# Mutating an antibody Fv against a Desulfacinum YlxR domain-containing protein

The YlxR domain-containing protein from Desulfacinum studied here has a single tryptophan, set in a helix at the site approached by an antibody Fv. All structures and binding effects below came from computation, with no experimental measurement.

Target sequence: MGRTHHIPHRTCLVCRSRQPKATLLRLALDERGRVVPDPRQVHPGRGAYVCRDCLGGLAFDRRIQRAFRGRATSLSPLLQRWIGDRDETPPDGGFQEDTQP

Starting design: VH: QVQLVQSGAEVKKPGSSVKVSCKASGGSFSLKTTSWVRQAPGQGLEWMGGILAKAGITNYAQKFQGRVTITADESTSTAYMELSSLRSEDTAVYYCARMEYSVSVETGLISAFLDIWGQGTTVTVSS VL: QSALTQPASVSASPGQSITISCTGTSSNIGRYNSVSWYQQHPGKAPKLLIFDVSKRPSGVSHRFSGSKSGNTASLTISGLQAEDEADYYCSSLARITRLVFGTGTKVTVL

Predicted structure:
């Protein structure tokens, strides 16, 4: 009796946990080498995987470069929007505290 | 089936610290973000921060930066919130809650929400 | 940190419908599809009522519905019942790892 019980697993590039593929967000490269989200897991080519909880730890760094064998050129605008706005620098002049919540 | 059970009520003096525990039963504690939310008497809900134990990722609301420390112990499936330099306005019920993230396969849109809440821990700060 | 704006209170008679607004910005409600609503009875922990703008968890009545347009989300309670008397809070992602809550709305059933 043959039984198909293989659930594909992938490793999250942030936390390194191994999880069922369907529970992870797939990342792929577009034709310009920009890293795009692939929530349907249908984009052709090589993929990288990240936990949904780990999206805040994602950056264009060595983990991404390694996952795409150096072919990634940037994070796509859509993905940058998803992981949030990192353009805020701490205010000059240090700490401020309002007395009213 | 997942439950979050918090430590009991605490009475504290100004200037001291409190550490509240949140033990998860069932589920995948280490792979889920645990958030902390407080509610002062007669007031609304206020997000304090959270931790994703497996990745070691913590995030704090700016208001609590420098006074709050959120930690986790994967071996006991327990998250902790410690608030230092307590003041009377820190009197509140402190909740832990499990954060769920979703990404729509149809649209790619991201969401997060708090699907399971602990029972709350009352912390009273008085002299 | 800026709370999402809700009316302080809303009241109606049993059987009527009410709508609670939740106004944020393009950096939270407008950026993410992540509006959730929580119901809180006195002395109790909050309970998830709506997630992903408009979805109901198992066991939540179809009388509760959610929507959003631009930077404003809405919770509608149709066929108001006595047990709906509670505080209601909206929430959204403000960044991928950060939540913000609304100011809260007390619903009174007349």
């Amino acid at each position: 009796m043959g039984r198909t019980h293989h659930i594909p697993h992938r490793t999250c590039l942030v936390c390194r946990s191994r999880q069922p593929k369907a529970t992870l967000l797939r990342l792929a490269l577009d034709e310009r080498g920009r890293v795009v989200p692939d929530p349907r897991q249908v984009h052709p080519g090589r993929g990288a995987y990240v936990c949904r909880d780990c999206l805040g730890g994602l950056a264009f760094d060595r983990r991404i470069q390694r996952a795409f064998r150096g072919r990634a050129t940037s994070l796509s605008p859509l993905l940058q929007r998803w992981i949030g706005d990192r353009d805020e620098t701490p205010p000059d002049g240090g700490f401020q505290e309002d007395t009213q919540p | 089936q997942v439950q979050l059970v918090q430590s009991g009520a605490e009475v504290k003096k100004p200037g001291s610290s409190v550490k509240v525990s949140c033990k998860a039963s069932g589920g995948s504690f280490s792979l889920k973000t645990t958030s902390w939310v407080r509610q002062a008497p007669g007031q609304g809900l206020e997000w304090m921060g959270g931790i994703l134990a497996k990745a070691g990722i913590t995030n704090y609301a700016q208001k609590f930066q420098g006074r709050v420390t959120i930690t986790a112990d994967e071996s006991t499936s327990t998250a902790y919130m410690e608030l230092s330099s307590l003041r009377s306005e820190d009197t509140a019920v402190y909740y832990c809650a499990r954060m769920e993230y979703s990404v729509s396969v149809e649209t790619g849109l991201i969401s997060a929400f708090l699907d399971i809440w602990g029972q709350g821990t009352t912390v009273t700060v008085s002299s | 940190q800026s709370a999402l704006t809700q009316p302080a209170s809303v009241s109606a008679s049993p059987g009527q419908s009410i709508t609670i607004s939740c106004t944020g910005t393009s950096s939270n409600i407008g950026r993410y599809n992540s509006v959730s609503w929580y119901q809180q009875h006195p002395g109790k922990a909050p309970k998830l009522l709506i997630f992903d703008v408009s979805k109901r968890p198992s066991g939540v009545s179809h009388r509760f519905s959610g929507s959003k347009s631009g930077n404003t989300a809405s919770l509608t309670i149709s066929g108001l019942q006595a047990e709906d008397e509670a505080d209601y809070y909206c929430s959204s992602l403000a960044r991928i790892t950060r939540l913000v809550f609304g100011t809260g709305t007390k619903v009174t059933v007349l």

Binder residues are labelled HC (heavy chain) or LC (light chain) and numbered sequentially along each chain; unlabelled residues belong to the target.

In the starting model, CDR-H1 and CDR-H2 lay near C15, D53 and C54, with HC T33 hydrogen-bonded to D53. CDR-H3 reached P39, R40, R52 and W82, while CDR-L3 touched L55, I83 and D85. Each step was built on, and compared with, the best design so far.

## Step 1: HC G108->S, LC I96->D

With HC G108->S and LC I96->D, the Fv was predicted to bind far worse. HC G108 had grazed W82, and LC I96 had rested against L55 and I83. The variant had no reliable pose, but placing a carboxylate against those hydrophobic side chains was a plausible cost.

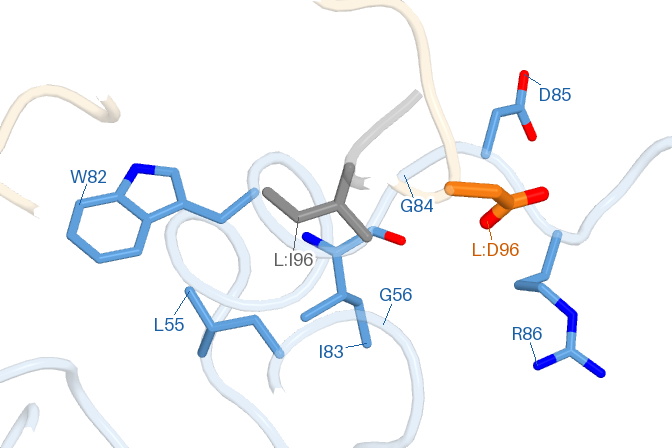
LC I96->D on the earlier pose near L55, W82 and I83, with the old side chain gray, the new one orange and target residues blue. These views use one predicted model apiece and draw its polar contacts as dashes; the text goes by what most predictions agree on, which may be fewer bonds.

## Step 2: HC K54->Y, HC Y101->D

The pair HC K54->Y and HC Y101->D was predicted to bind worse. In a different pose, HC Y54 left C15 and S17 for L25, R52 and L55. HC D101, in CDR-H3, exchanged the tyrosine's contacts with R52 and D53 for a salt bridge to R81. These new interactions apparently did not repay the loss of the original arrangement.

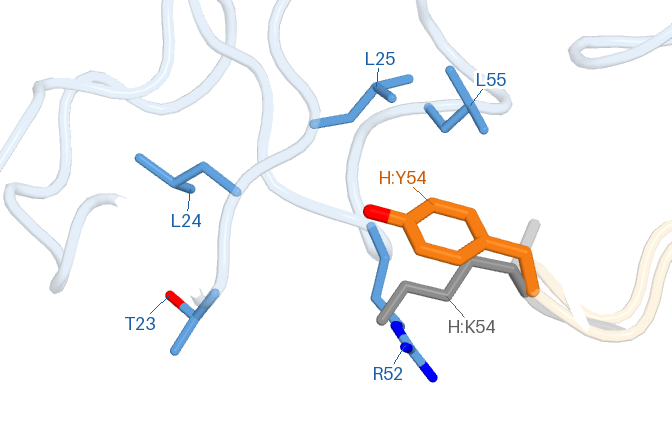
HC K54->Y near L25, R52 and L55, with the old binder overlaid on the new pose.

## Step 3: HC K54->M, HC S102->G, LC G30->Q

Combining HC K54->M, HC S102->G and LC G30->Q gave far worse predicted binding. HC K54 had lain against C15 and S17, HC S102 had only brushed R52, and LC G30 had no steady partner. No dependable pose emerged. Adding and removing glycines may have altered loop shapes, but the contacts did not identify a cause.

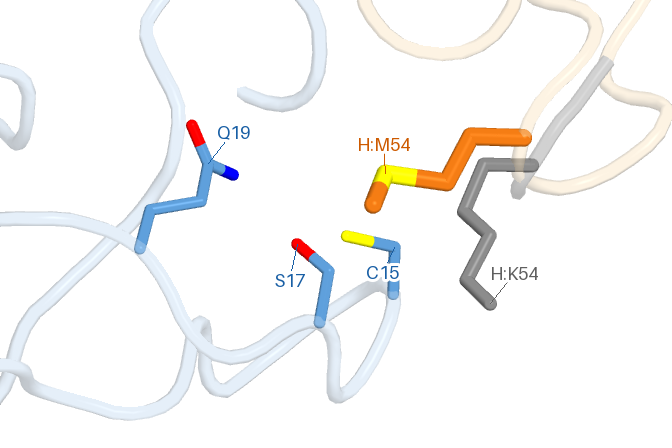
HC K54->M on the earlier pose near C15, S17 and Q19.

## Step 4: HC V105->A, LC L93->P, LC T97->E

A variant carrying HC V105->A, LC L93->P and LC T97->E was predicted to bind far worse. It could not be placed confidently. Alanine offered less surface where HC V105 had covered P39 and R40. LC L93 had no stable contact and LC T97 only skimmed G56, although proline could have distorted CDR-L3.

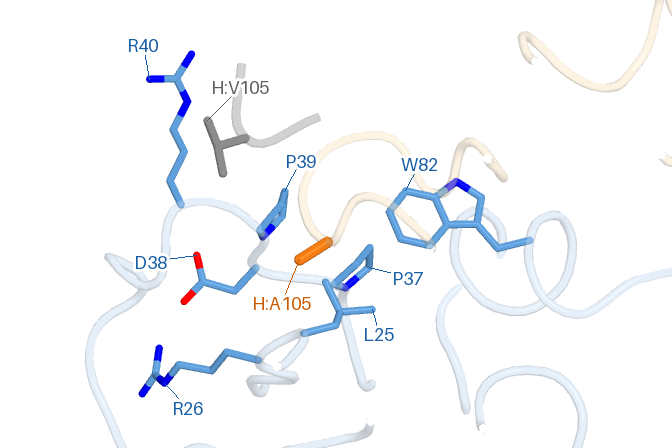
HC V105->A on the earlier pose near P39 and R40.

## Step 5: HC K32->R, HC T33->I

Predicted binding was far worse after HC K32->R and HC T33->I in CDR-H1. HC K32 had been marginal to the interface, whereas HC T33 had hydrogen-bonded to D53 through both backbone and side chain. The new pose was uncertain, but isoleucine lacks the hydroxyl and probably suited this acidic neighbor poorly.

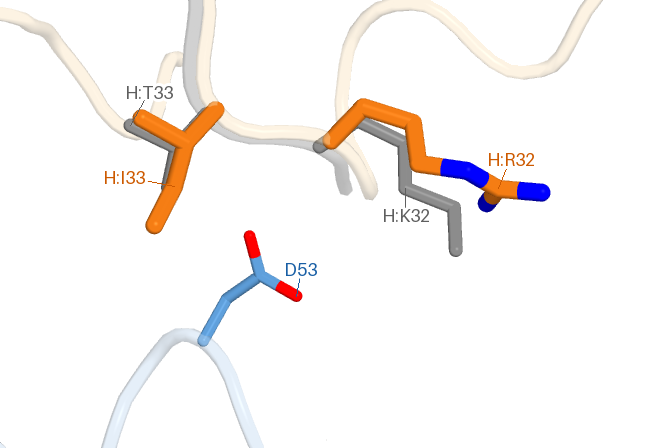
HC T33->I and HC K32->R on the earlier pose beside D53.

## Step 6: HC L52->S, HC T58->K

HC L52->S with HC T58->K was predicted to bind better, and both were carried forward. HC L52 had pressed against D53 and C54; the smaller serine hydrogen-bonded to the D53 backbone. HC position 58 had no steady contact before or after.

As the pose shifted, HC T33 also bonded to the D53 backbone, HC A55 met C54 and HC I57 met G57, while some contacts with S17, R52 and D53 lapsed. A small hydroxyl plausibly let CDR-H2 settle more snugly, though the serine was not tested alone.

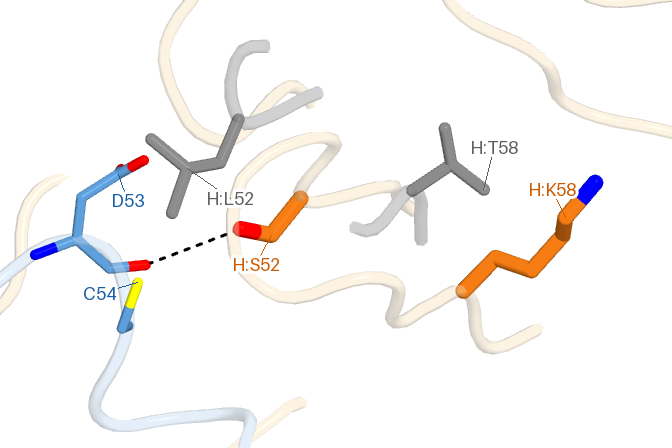
HC L52->S and HC T58->K, shown with D53 and C54.

## Step 7: HC G108->M, LC I96->V

The design with HC G108->M and LC I96->V was predicted to bind far worse. HC M108 kept the glycine's backbone hydrogen bond to W82 and added contact with P37, P39 and W82. The shorter LC V96 lost G56, and its backbone hydrogen bond moved from W82 to I83. The pose shifted, costing HC T33 its bond to the D53 backbone and HC A55 its contact with C54, which may have outweighed the gains.

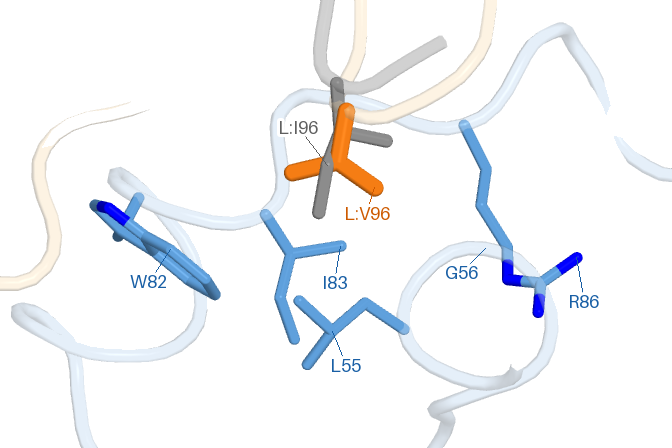
LC I96->V near L55, G56, W82 and I83.

## Step 8: HC V105->I, HC G108->V, HC I110->T

Together, HC V105->I, HC G108->V and HC I110->T were predicted to make binding far worse. No credible pose remained. HC V105 and HC G108 had made backbone hydrogen bonds to R40 and W82, respectively, which altered loop geometry could disturb. Threonine also put a smaller, polar group where HC I110 had met L55 and W82.

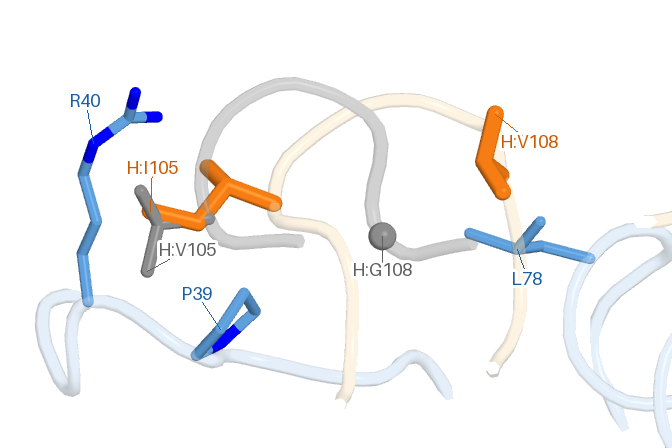
HC G108->V and HC V105->I on the earlier pose near P39, R40 and L78.

## Step 9: HC G108->R, LC R95->Y

Far worse binding was predicted for HC G108->R with LC R95->Y. Tyrosine could not reproduce the salt bridge from LC R95 to D85, and arginine brought a bulky charge to the glycine's place beside W82. Either could have mattered; the variant's placement was too uncertain to tell.

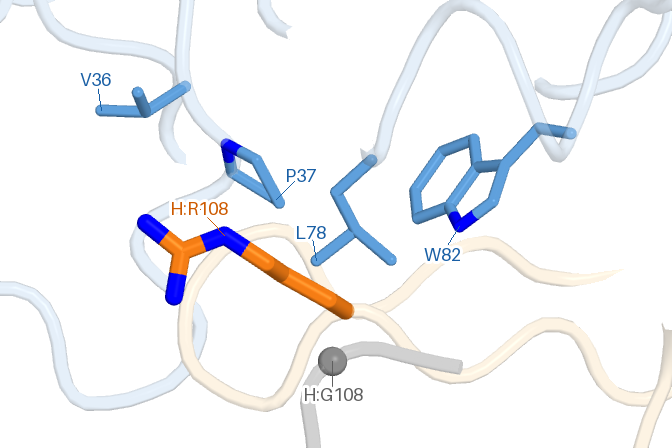
HC G108->R on the earlier pose near P37, L78 and W82.

## Step 10: HC S52->A, HC Y101->L

After HC S52->A and HC Y101->L, the Fv was predicted to bind far worse. Without the hydroxyl, HC A52 lost the hydrogen bond to the D53 backbone. HC L101 gave up the tyrosine's contact with L55 and made a backbone hydrogen bond to R52. In the shifted pose, HC T33 also released the D53 backbone, suggesting that these neighboring bonds supported one another.

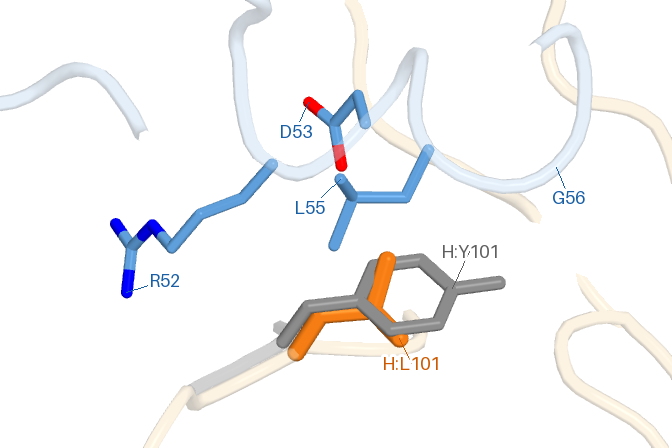
HC Y101->L near R52, D53, L55 and G56.

## Step 11: HC S104->Y, HC L109->M

The CDR-H3 mutations HC S104->Y and HC L109->M led to far worse predicted binding. HC S104 had only just reached P39, and HC L109 had leaned on R81. A large ring may have crowded the loop, but no trustworthy pose was available to check this.

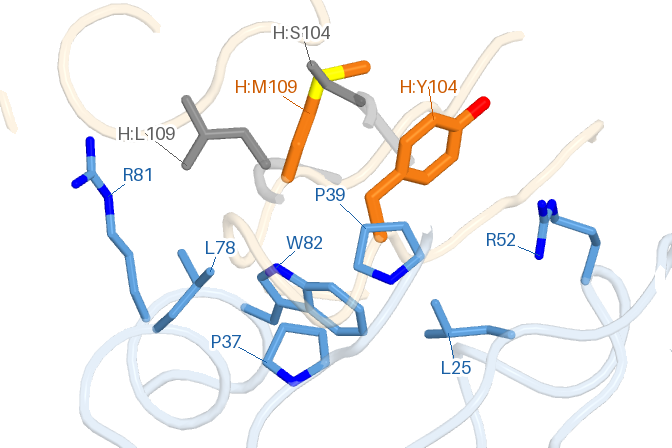
HC S104->Y and HC L109->M on the earlier pose near P39, R81 and W82.

## Step 12: HC L109->Q, LC T97->D

Introducing HC L109->Q and LC T97->D gave a design predicted to bind better, and both were retained. HC Q109 replaced the leucine's contact with R81 by a hydrogen bond to W82, while LC D97 stayed against G56. With a shift in pose, LC R95 gained a hydrogen bond to the D85 backbone and HC V105 left P39. The added polar contacts may have helped, but neither mutation was isolated.

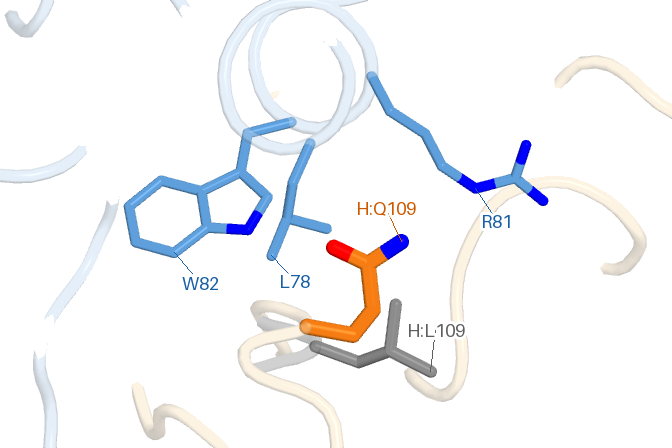
HC L109->Q near L78, R81 and W82.

## Step 13: HC V105->Y, HC G108->M, LC D97->T

The set HC V105->Y, HC G108->M and LC D97->T was predicted to bind far worse. HC Y105 lost the backbone hydrogen bond to R40 and lay against L24, L25 and L55 instead. HC M108 added contact with P37 and W82, and LC T97 still touched G56. The pose moved and HC T33 lost its hydrogen bonds to D53, perhaps because the large ring displaced the Fv.

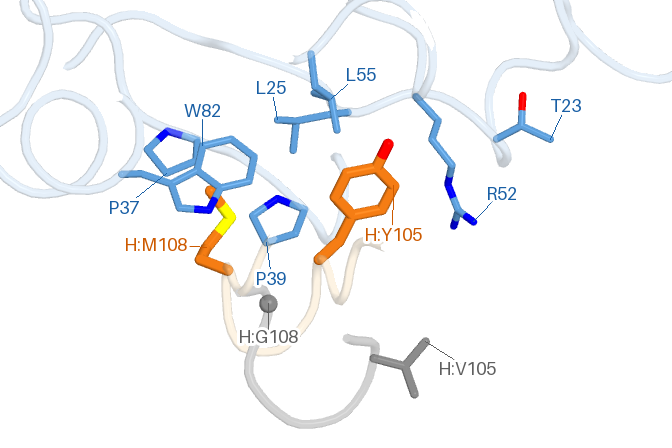
HC V105->Y and HC G108->M near L25, P37, L55 and W82, with the old binder overlaid on the new pose.

## Step 14: HC V105->P, HC G108->M, LC N33->D

With HC V105->P, HC G108->M and LC N33->D, the Fv was predicted to bind better, and all three were kept. HC P105 traded the backbone hydrogen bond to R40 for close contact with P39 and R40. HC M108 nestled against P37, P39 and L78 while keeping its backbone bond to W82. LC position 33 remained without a steady partner. HC V103 lost L25, and HC Q109 lost its bond to W82.

Unlike in steps 7 and 13, methionine arrived with the pose and the D53 bonds intact. Its value therefore seemed to depend on context, possibly on a loop shaped by the proline.

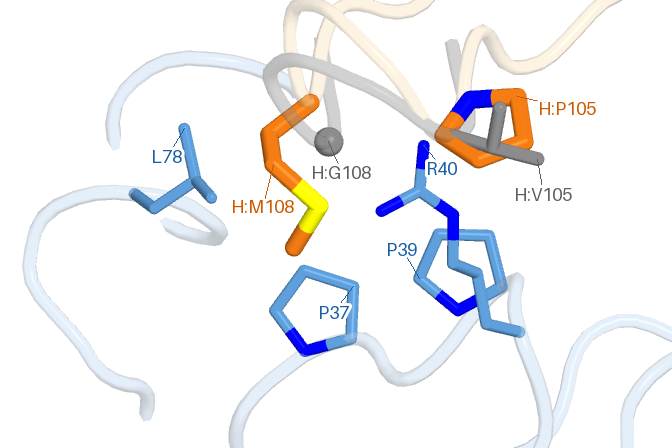
HC G108->M and HC V105->P near P37, P39, R40 and L78.

## Step 15: HC K32->M, HC K54->N, LC I96->S

Binding was predicted to be far worse with HC K32->M, HC K54->N and LC I96->S. The pose was unresolved. HC K32 had lightly touched D53 and HC K54 had contacted C15, and both lost their charge. Serine probably could not fill the space LC I96 had occupied among L55, G56, W82 and I83.

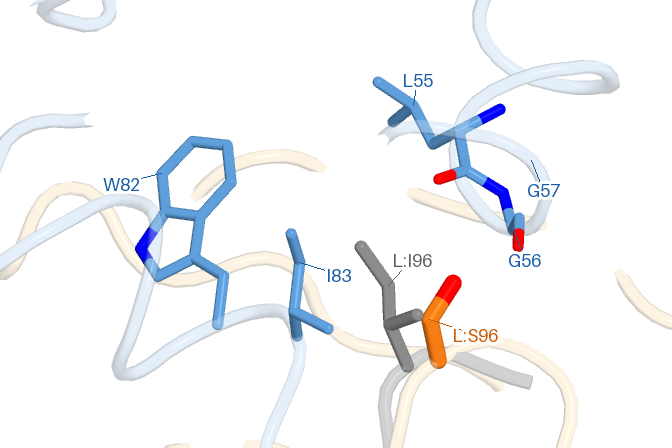
LC I96->S on the earlier pose near L55, G56, W82 and I83.

## Step 16: HC A55->Y, HC I110->V, LC D97->R

The combination of HC A55->Y, HC I110->V and LC D97->R was predicted to bind far worse. Tyrosine may have been too large for the alanine's place against C54, valine shortened the side chain facing L55 and W82, and arginine reversed a charge near G56. Without a reliable pose, these explanations remained tentative.

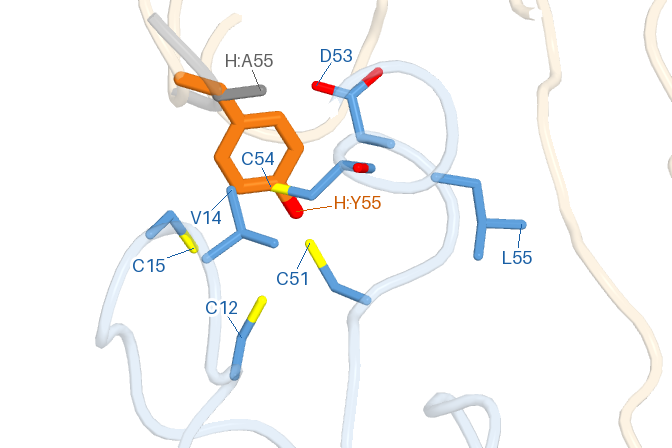
HC A55->Y on the earlier pose near C15, D53 and C54.

## Step 17: LC R31->P, LC R95->W

LC R31->P paired with LC R95->W yielded far worse predicted binding. Both arginines had sat near like charges, R81 and R86 respectively, but LC R31 had also formed a salt bridge with D85. In a different pose, LC P31 grazed P39 and R40, and LC W95 met D38, V42 and H43. Any relief of repulsion apparently failed to offset losing the salt bridge and the earlier orientation.

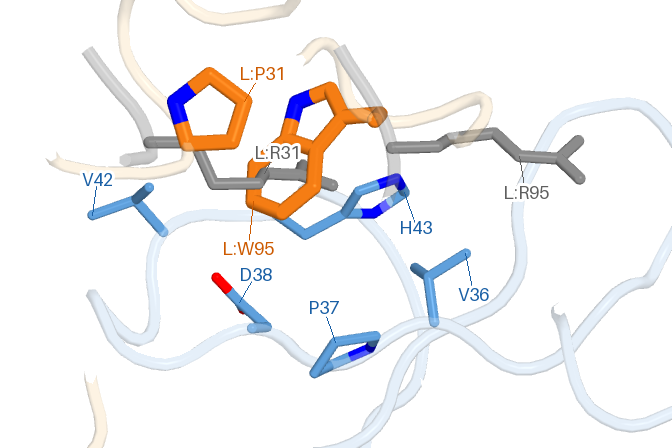
LC R95->W and LC R31->P, shown with D38, V42 and H43 and the old binder overlaid on the new pose.

## Step 18: HC L31->R, LC I96->M

The variant with HC L31->R and LC I96->M was predicted to bind worse. HC R31 exchanged slight contact with D53 for a hydrogen bond to Q19, and LC M96 reached L58 while losing G56. HC K32 gained a salt bridge to D53, but HC E100 came close to that like charge, and HC T33 and HC S52 lost hydrogen bonds to it. Disruption around D53 probably outweighed the additions.

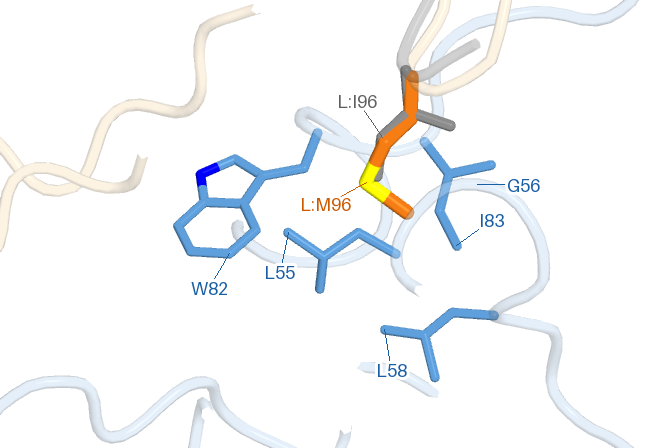
LC I96->M near L55, L58, W82 and I83.

## The final design and what the target favors

The best design overall came from step 14. It had a confidently modelled interface and was predicted to bind far better than the start. It carried HC L52->S, HC T58->K, HC V105->P, HC G108->M, HC L109->Q, LC N33->D and LC T97->D.

Final design: VH: QVQLVQSGAEVKKPGSSVKVSCKASGGSFSLKTTSWVRQAPGQGLEWMGGISAKAGIKNYAQKFQGRVTITADESTSTAYMELSSLRSEDTAVYYCARMEYSVSPETMQISAFLDIWGQGTTVTVSS VL: QSALTQPASVSASPGQSITISCTGTSSNIGRYDSVSWYQQHPGKAPKLLIFDVSKRPSGVSHRFSGSKSGNTASLTISGLQAEDEADYYCSSLARIDRLVFGTGTKVTVL

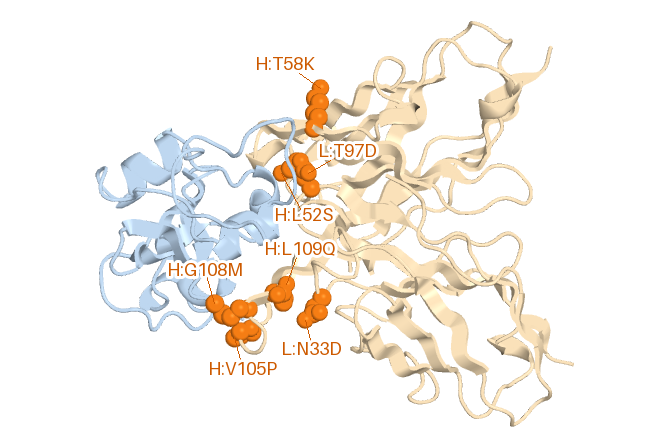
The final complex, with the target pale blue, the binder pale orange and side chains differing from the start as orange spheres.

The predictions favored small hydroxyl side chains at HC positions 33 and 52, hydrogen-bonded to D53, and hydrophobic cover for L55, W82 and I83 from HC Y101, HC I110 and LC I96. Compact HC P105 and flexible HC M108 together suited the largely nonpolar surface of P37, P39 and L78, while LC R31 supplied a positive charge for D85.

Because mutations always came in groups, individual preferences remained inferences. The predictions disfavored variants with polar or shorter side chains at LC 96 and HC 110, aromatic bulk at HC 55, 104 or 105, or no arginine at LC 95. Most consistently, they disfavored new contacts gained at the expense of the hydrogen bonds to D53.